# Editing a nanobody against amicyanin

The target is amicyanin from Nocardiaceae: MKALGLLAALSITLAATACSTSTTPAAPAEPAAENQVTVADRMFTPQSLTITAGETVTWVFADRAMAHNVVADDKSFRSELMQSGQFTHTFDTAGTYTYHCTPHPDMTATIIVEP

The starting nanobody, numbered sequentially along its chain: QVQLVESGGGLVQAGGSLRLSCAASGNISSRALMGWYRQTPGSQRELVATILLFGGEFAGNTNYVDSVKGRFTISGDNAKNTVYLQMSSLKPEDTAVYYCNLLNIRPGRTPNYRYWGQGTQVTVSS

A model of the two together, with the target as the first chain:
């Protein structure tokens, strides 16, 4: 559920209907997209992610010390090595996609794509 | 809650330079990814550059989209919690609304939390 961070302006809602604030407040913080995987600390978090065919997964890299990549075991996607940054892939076909990090082969994870 | 305030946008001729600033305040995690996205009408926001915060300080780990490598530099000022995007050799195709973004990272947990600035227009004329 999204929260509007500055709706403290609610205390000013004594006005008639036409008195809606004309300034749209900045959108409140929202959880990162539900299809996000953090790449850090020799882990993919979450290690298993379920999405619907046609959706895009975003991998966010946030490791100060080590570079990682995202490499599909079936070779259908591959990122560069990064310490920080972002990689995306859109999954159009239902299936189970396992992947790993090249320099850390025990660093593994799965995307489950439902129809 | 995190607030991001951008400044520095404007109109510039091709080949020119601009520096964007993004001041961050609020509950910033000890690990965060800050950066810049840009958007043209009818397109999705495109990542431009990122810089890692670690232990509450800019760690110097940066990344860039290929189209800006060698032309744009992201940097941070720890004292001001401010990220800069130095844009040089600007091209008309760099014209976009530039958005500051911060992703608070929760190591080993989901979800992370993302915050956006209001955006600042950059227009590069030929």
């Amino acid at each position: 559920m999204k929260a509007l961070g500055l709706l403290a302006a609610l205390s000013i809602t004594l006005a008639a209907t036409a008195c809606s604030t004309s300034t749209t407040p900045a959108a409140p913080a929202e959880p990162a997209a539900e299809n996000q995987v953090t790449v850090a600390d020799r882990m993919f978090t979450p290690q298993s992610l379920t999405i619907t065919a046609g959706e895009t997964v975003t991998w966010v890299f946030a490791d100060r010390a080590m570079a990682h990549n995202v490499v599909a075991d079936d070779k259908s996607f591959r990122s560069e090595l990064m310490q920080s940054g972002q990689f995306t892939h859109t999954f159009d076909t239902a299936g189970t996609y396992t992947y790993h990090c090249t320099p850390h082969p025990d660093m593994t994870a799965t995307i489950i794509v439902e129809p | 809650q995190v607030q991001l305030v951008e400044s520095g946008g404007g109109l510039v001729q091709a080949g020119g330079s601009l520096r964007l600033s993004c001041a961050a305040s609020g509950n910033i995690s000890s690990r965060a990814l800050m950066g810049w996205y840009r958007q043209t009408p009818g397109s999705q926001r495109e990542l431009v550059a990122t810089i890692l915060l670690f232990g509450g300080e800019f760690a110097g780990n940066t990344n860039y989209v290929d189209s800006v490598k060698g032309r744009f530099t992201i940097s941070g000022d720890n004292a001001k919690n401010t990220v800069y995007l130095q844009m040089s050799s600007l091209k008309p195709e760099d014209t976009a609304v530039y958005y500051c973004n911060l992703l608070n990272i929760r190591p080993g947990r989901t979800p992370n939390y993302r915050y956006w600035g209001q955006g600042t227009q950059v227009t590069v004329s030929s």

Nothing here rests on measurement; every structure and outcome is predicted.

## N112S

N112S is predicted to loosen the nanobody's grip sharply. In CDR3, N112 hydrogen-bonds to the target's strand residues Q36 and T38. Serine makes neither bond, probably because it is too short, and nearby T110 comes away from the target's T45 and P46. The starting design remains the parent.

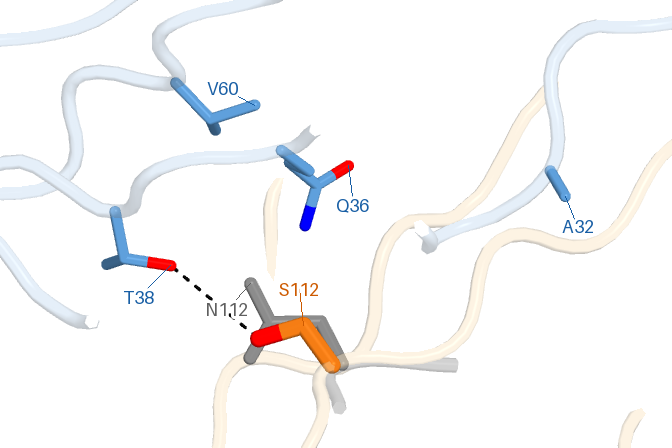
N112S near target Q36 and T38, with the old side chain gray, the new one orange and target residues blue. Only one of the repeated predictions is pictured each time, with dashes for its possible hydrogen bonds; the description keeps to bonds found in a majority of the models.

## T50I

Binding-wise, the T50I mutant is predicted to improve. The CDR2 threonine rests on target G85, whereas isoleucine only grazes S84 and G85. The gain may come from its neighbors: binder L33 now meets target A62, and binder N63 hydrogen-bonds to the backbone of target S84. This mutant becomes the parent.

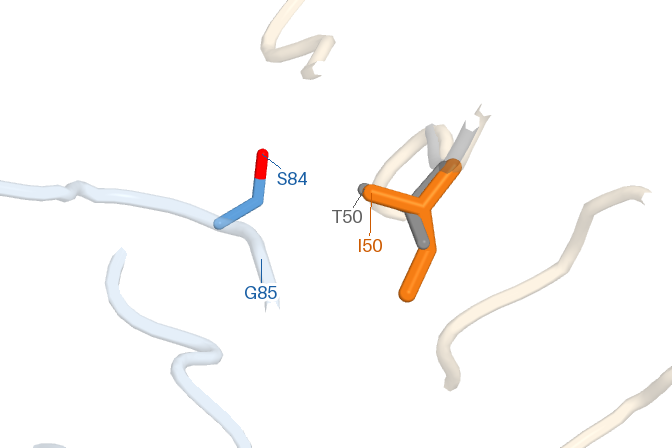
T50I beside target S84 and G85.

## I50T/N104P

The calculations indicate that I50T/N104P strongly disfavors complex formation. Threonine returns to target G85, while CDR3 position 104 has no lasting target contact as either residue. Binder R31 and L33 both lose their packing against target A62. The reversion undoes a gain, and proline may strain the loop as well, but it is not tested alone.

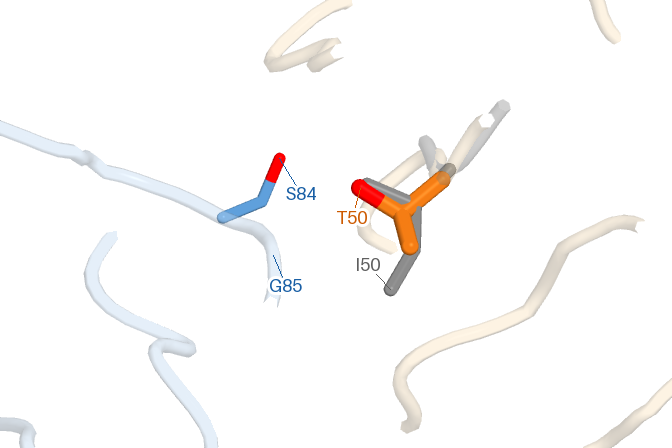
I50T beside target S84 and G85.

## R114W

The modelled grip tightens with R114W. The CDR3 arginine's link to the target is a backbone hydrogen bond with E30. Tryptophan bonds instead to the backbone of P31 and lays its ring against A33, so a nonpolar side chain may better suit this proline- and alanine-rich target loop. R114W is carried forward.

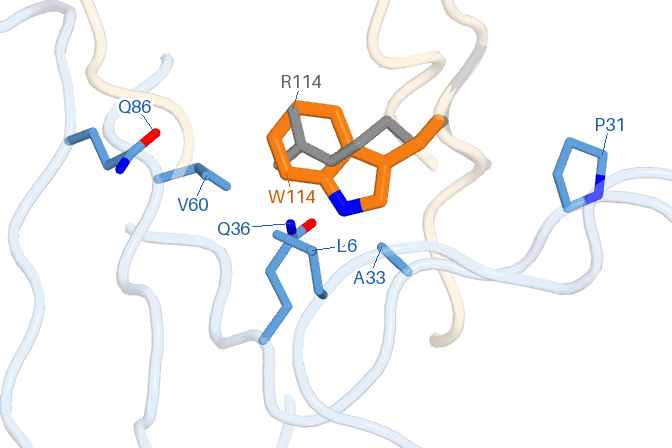
R114W near target P31 and A33, with the old binder laid onto the new pose.

## N112M/W114Y

Predicted binding is badly impaired in the N112M/W114Y mutant, and no reliable pose emerges. In the parent, N112 bonds to target Q36, T38 and the backbone of A33, while W114 engages P31 and A33. Methionine cannot reproduce asparagine's side-chain bonds, a plausible cause, though the effects of the two edits cannot be separated.

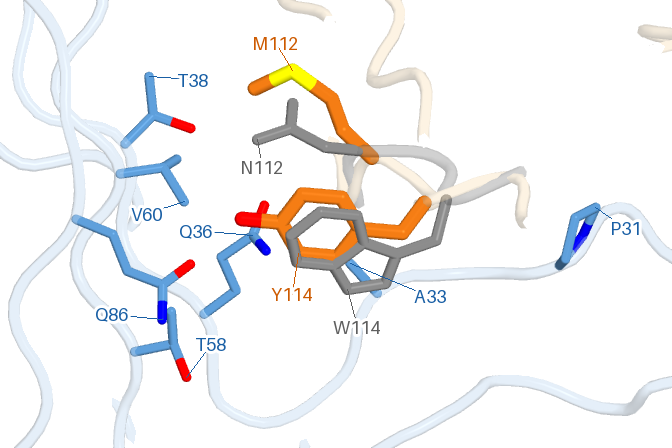
N112M/W114Y near target P31, A33, Q36 and T38, with the mutant laid onto the parent's pose.

## W114L/Y115F

W114L/Y115F is computed to favor the complex. Leucine keeps the backbone bond to target P31 but gives up the contact with A33. Next door in CDR3, phenylalanine still lies against P31, without tyrosine's hydrogen bond to target E30. Binder T62 gains a backbone bond to target S84. This comparison credits neither edit alone, and both enter the parent.

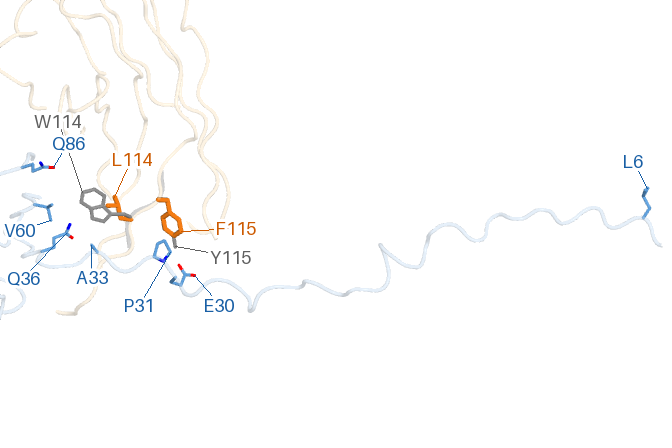
W114L/Y115F beside target E30, P31 and A33.

## L114W

Restoring tryptophan with L114W loosens the predicted grip. The ring regains target A33, but the backbone bond to P31 disappears, and binder Q1 and Y113 both lose target E30. With F115 present, leucine is preferred and stays, perhaps because its smaller bulk lets the two backbones lie together.

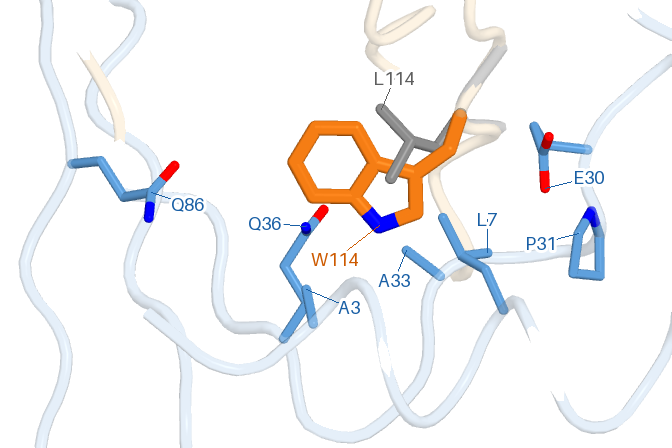
L114W near target E30, P31 and A33, with the old binder laid onto the new pose.

## Y113E

For binding, Y113E is predicted to be a major setback. The CDR3 tyrosine leans on target E30 and A32, while glutamate finds no stable partner. The pose shifts, and binder T110 leaves target T45 and P46. Losing the ring and placing a negative charge near E30 could both contribute.

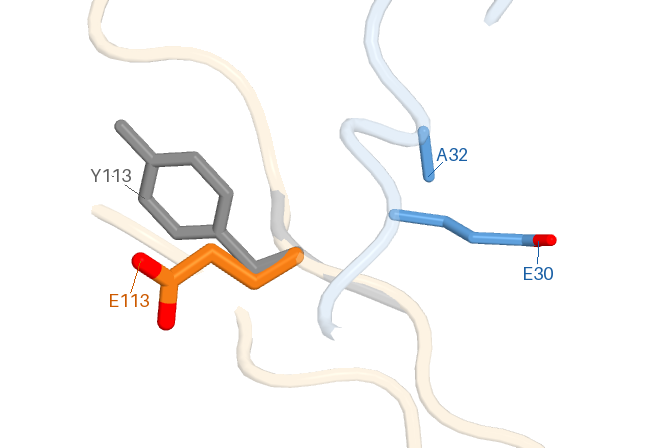
Y113E near target E30 and A32, with the old binder laid onto the new pose.

## L33I

The calculations come out strongly against L33I. Both leucine and isoleucine at this CDR1 position touch target A62, although the backbone bond from binder T62 to target S84 is lost. Branching closer to the backbone may disturb the local fit, but the contacts hardly explain so large an effect.

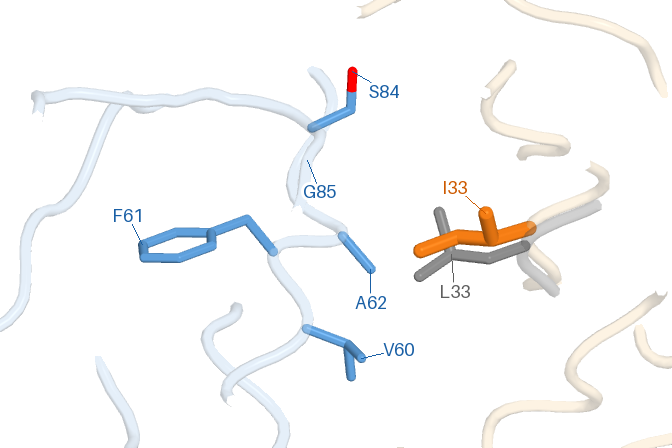
L33I among target V60, A62, S84 and G85.

## L103F

The L103F mutant is expected to hold the target far more weakly. Phenylalanine sits on target Q36 and V60, just as the CDR3 leucine does. Elsewhere, binder Q1, N61 and T62 lose hydrogen bonds to target E30, Q83 and S84, respectively. The larger ring may keep the rest of the interface from seating well.

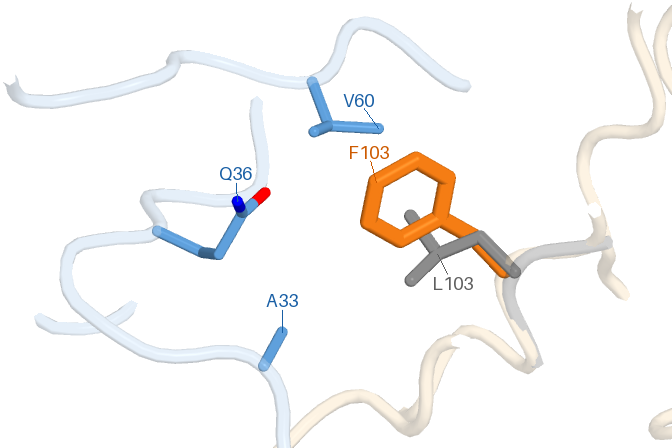
L103F against target Q36 and V60.

## I105D/L114Q

Computed binding suffers heavily with I105D/L114Q, which yields no trustworthy pose. In the parent's CDR3, I105 just brushes target T38 and A62, and L114 makes its backbone bond to P31. Both edits replace nonpolar side chains with polar ones, which may be costly to shield from water. Either or both could be responsible.

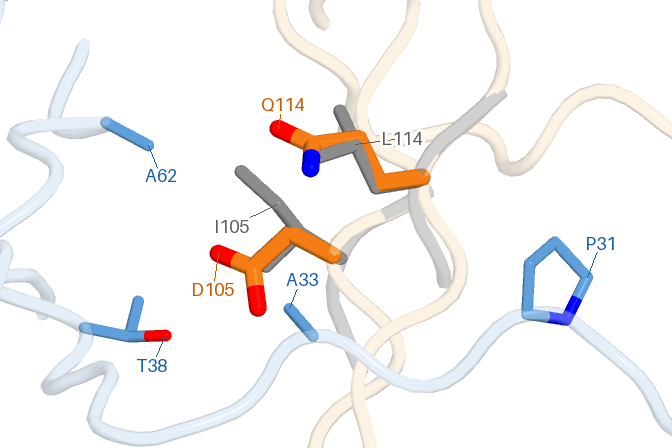
I105D/L114Q near target P31, A33, T38 and A62, with the mutant laid onto the parent's pose.

## F115M

F115M strongly disfavors the complex in the calculations. Methionine keeps the contact with target P31 and adds one with E30, but binder Q1 loses its backbone bond to E30. Aromatic rings often stack well on proline, and a flexible chain may be a poor substitute for phenylalanine or tyrosine.

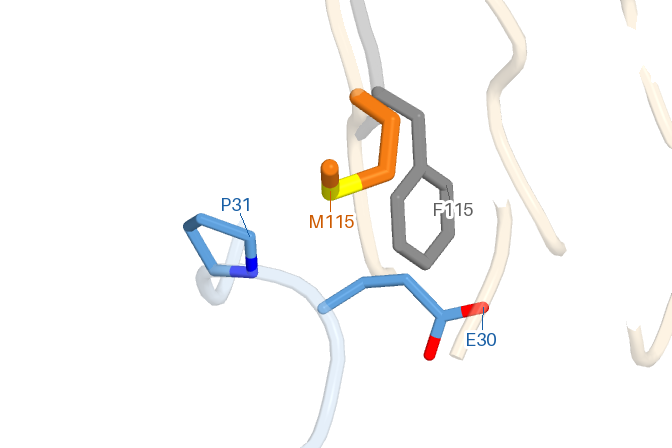
F115M beside target E30 and P31.

## L103Y

The predicted grip slackens greatly with L103Y. Tyrosine retains leucine's contacts with target Q36 and V60 and adds a hydrogen bond to Q36. However, binder N112 loses its own bond to Q36, and binder T62 loses target S84. As with phenylalanine, a ring seems to fit here at the expense of other contacts.

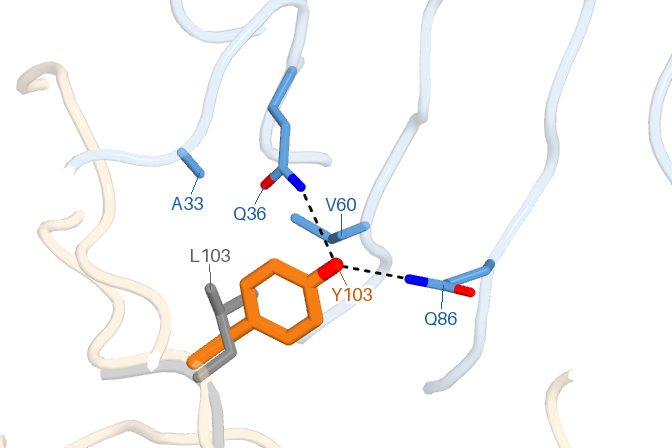
L103Y against target Q36 and V60.

## I105V

Binding-wise, the I105V mutant is predicted to be essentially unchanged. Isoleucine makes only glancing contact with target T38 and A62, while valine settles against A62. The position appears to tolerate a slightly smaller nonpolar side chain, but with no clear gain, the parent keeps I105.

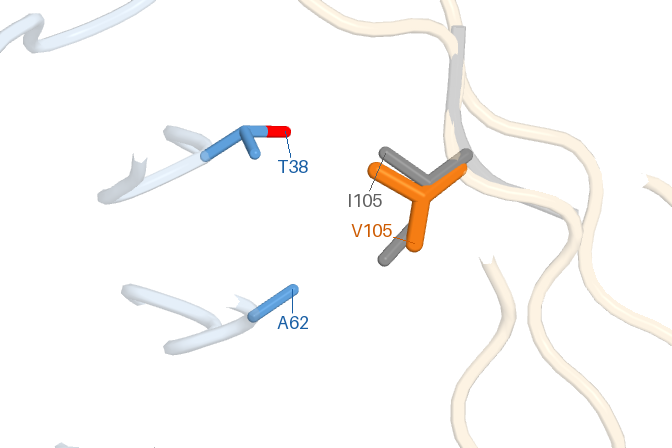
I105V near target T38 and A62.

## L103T

The calculations indicate that L103T greatly hinders complex formation, leaving no dependable pose. Threonine is shorter and more polar than leucine and probably covers target Q36 and V60 poorly. Together with the aromatic mutants, this suggests that the site needs something close to leucine's size and shape.

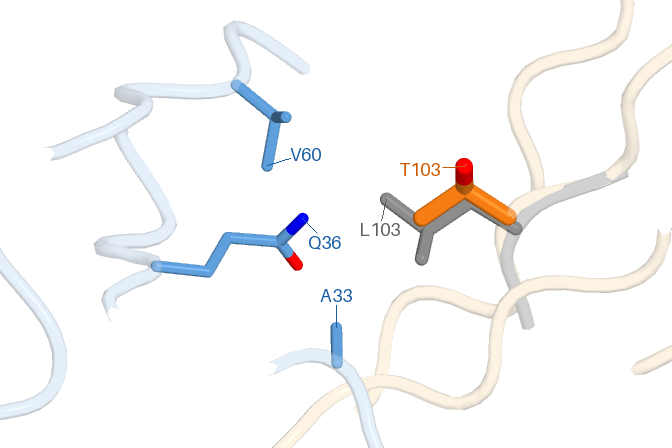
L103T near target Q36 and V60, with the mutant laid onto the parent's pose.

## L52Q/L103Y

L52Q/L103Y is predicted to weaken the hold severely, and its pose is uncertain. In the parent, L52 in CDR2 nestles against target A62 and R64, and L103 covers Q36 and V60. Glutamine may suit that packing less well, but L103Y is already very costly alone, so this mutant says little about position 52.

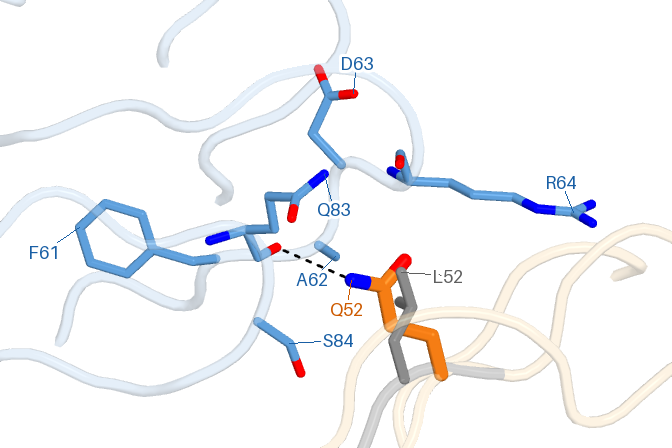
L52Q near target A62 and R64.

## What amicyanin wants from a binder

The best design is the parent carrying T50I, R114L and Y115F relative to the start. It is predicted to bind far better than the starting nanobody, with a confidently modelled interface.

Its sequence is: QVQLVESGGGLVQAGGSLRLSCAASGNISSRALMGWYRQTPGSQRELVAIILLFGGEFAGNTNYVDSVKGRFTISGDNAKNTVYLQMSSLKPEDTAVYYCNLLNIRPGRTPNYLFWGQGTQVTVSS

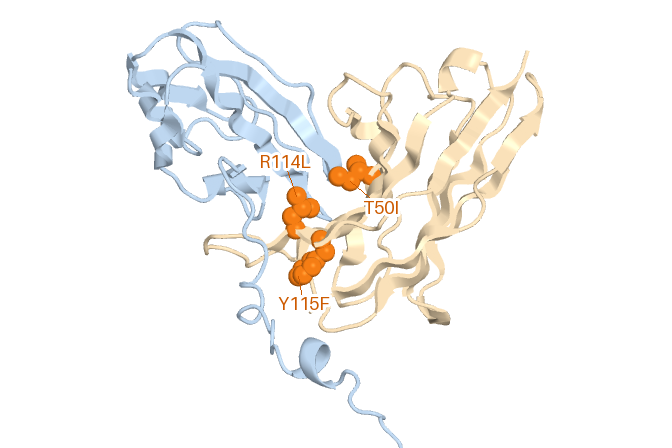
The whole final complex, with the target pale blue, the binder pale orange and side chains that differ from the start as orange spheres.

The predictions favor a CDR3 that runs along the target's E30–A33 loop, with backbone hydrogen bonds from binder positions 112 and 114. Asparagine suits 112, where it also reaches target Q36 and T38. Tyrosine suits 113, leucine 114, and an aromatic ring 115, against target P31.

On the target's strands, the models prefer leucine at binder 103 over Q36 and V60, leucine at binder 33 against A62, and isoleucine at binder 50 beside G85. Binder 105 accepts isoleucine or valine.

Other contacts in the final model are never tested by a single edit. Binder R31 forms a salt bridge with target D41, and binder L52, F54 and A59 gather around target R64. In the framework, Y37 and residues 61–63 hydrogen-bond to the target's Q83–Q86 stretch.

The predictions argue against serine at binder 112, glutamate at 113, methionine at 115, isoleucine at 33, and aromatic rings or threonine at 103. They also warn against judging an edit by its own contacts, since a side chain can keep or add one while hydrogen bonds elsewhere fall away.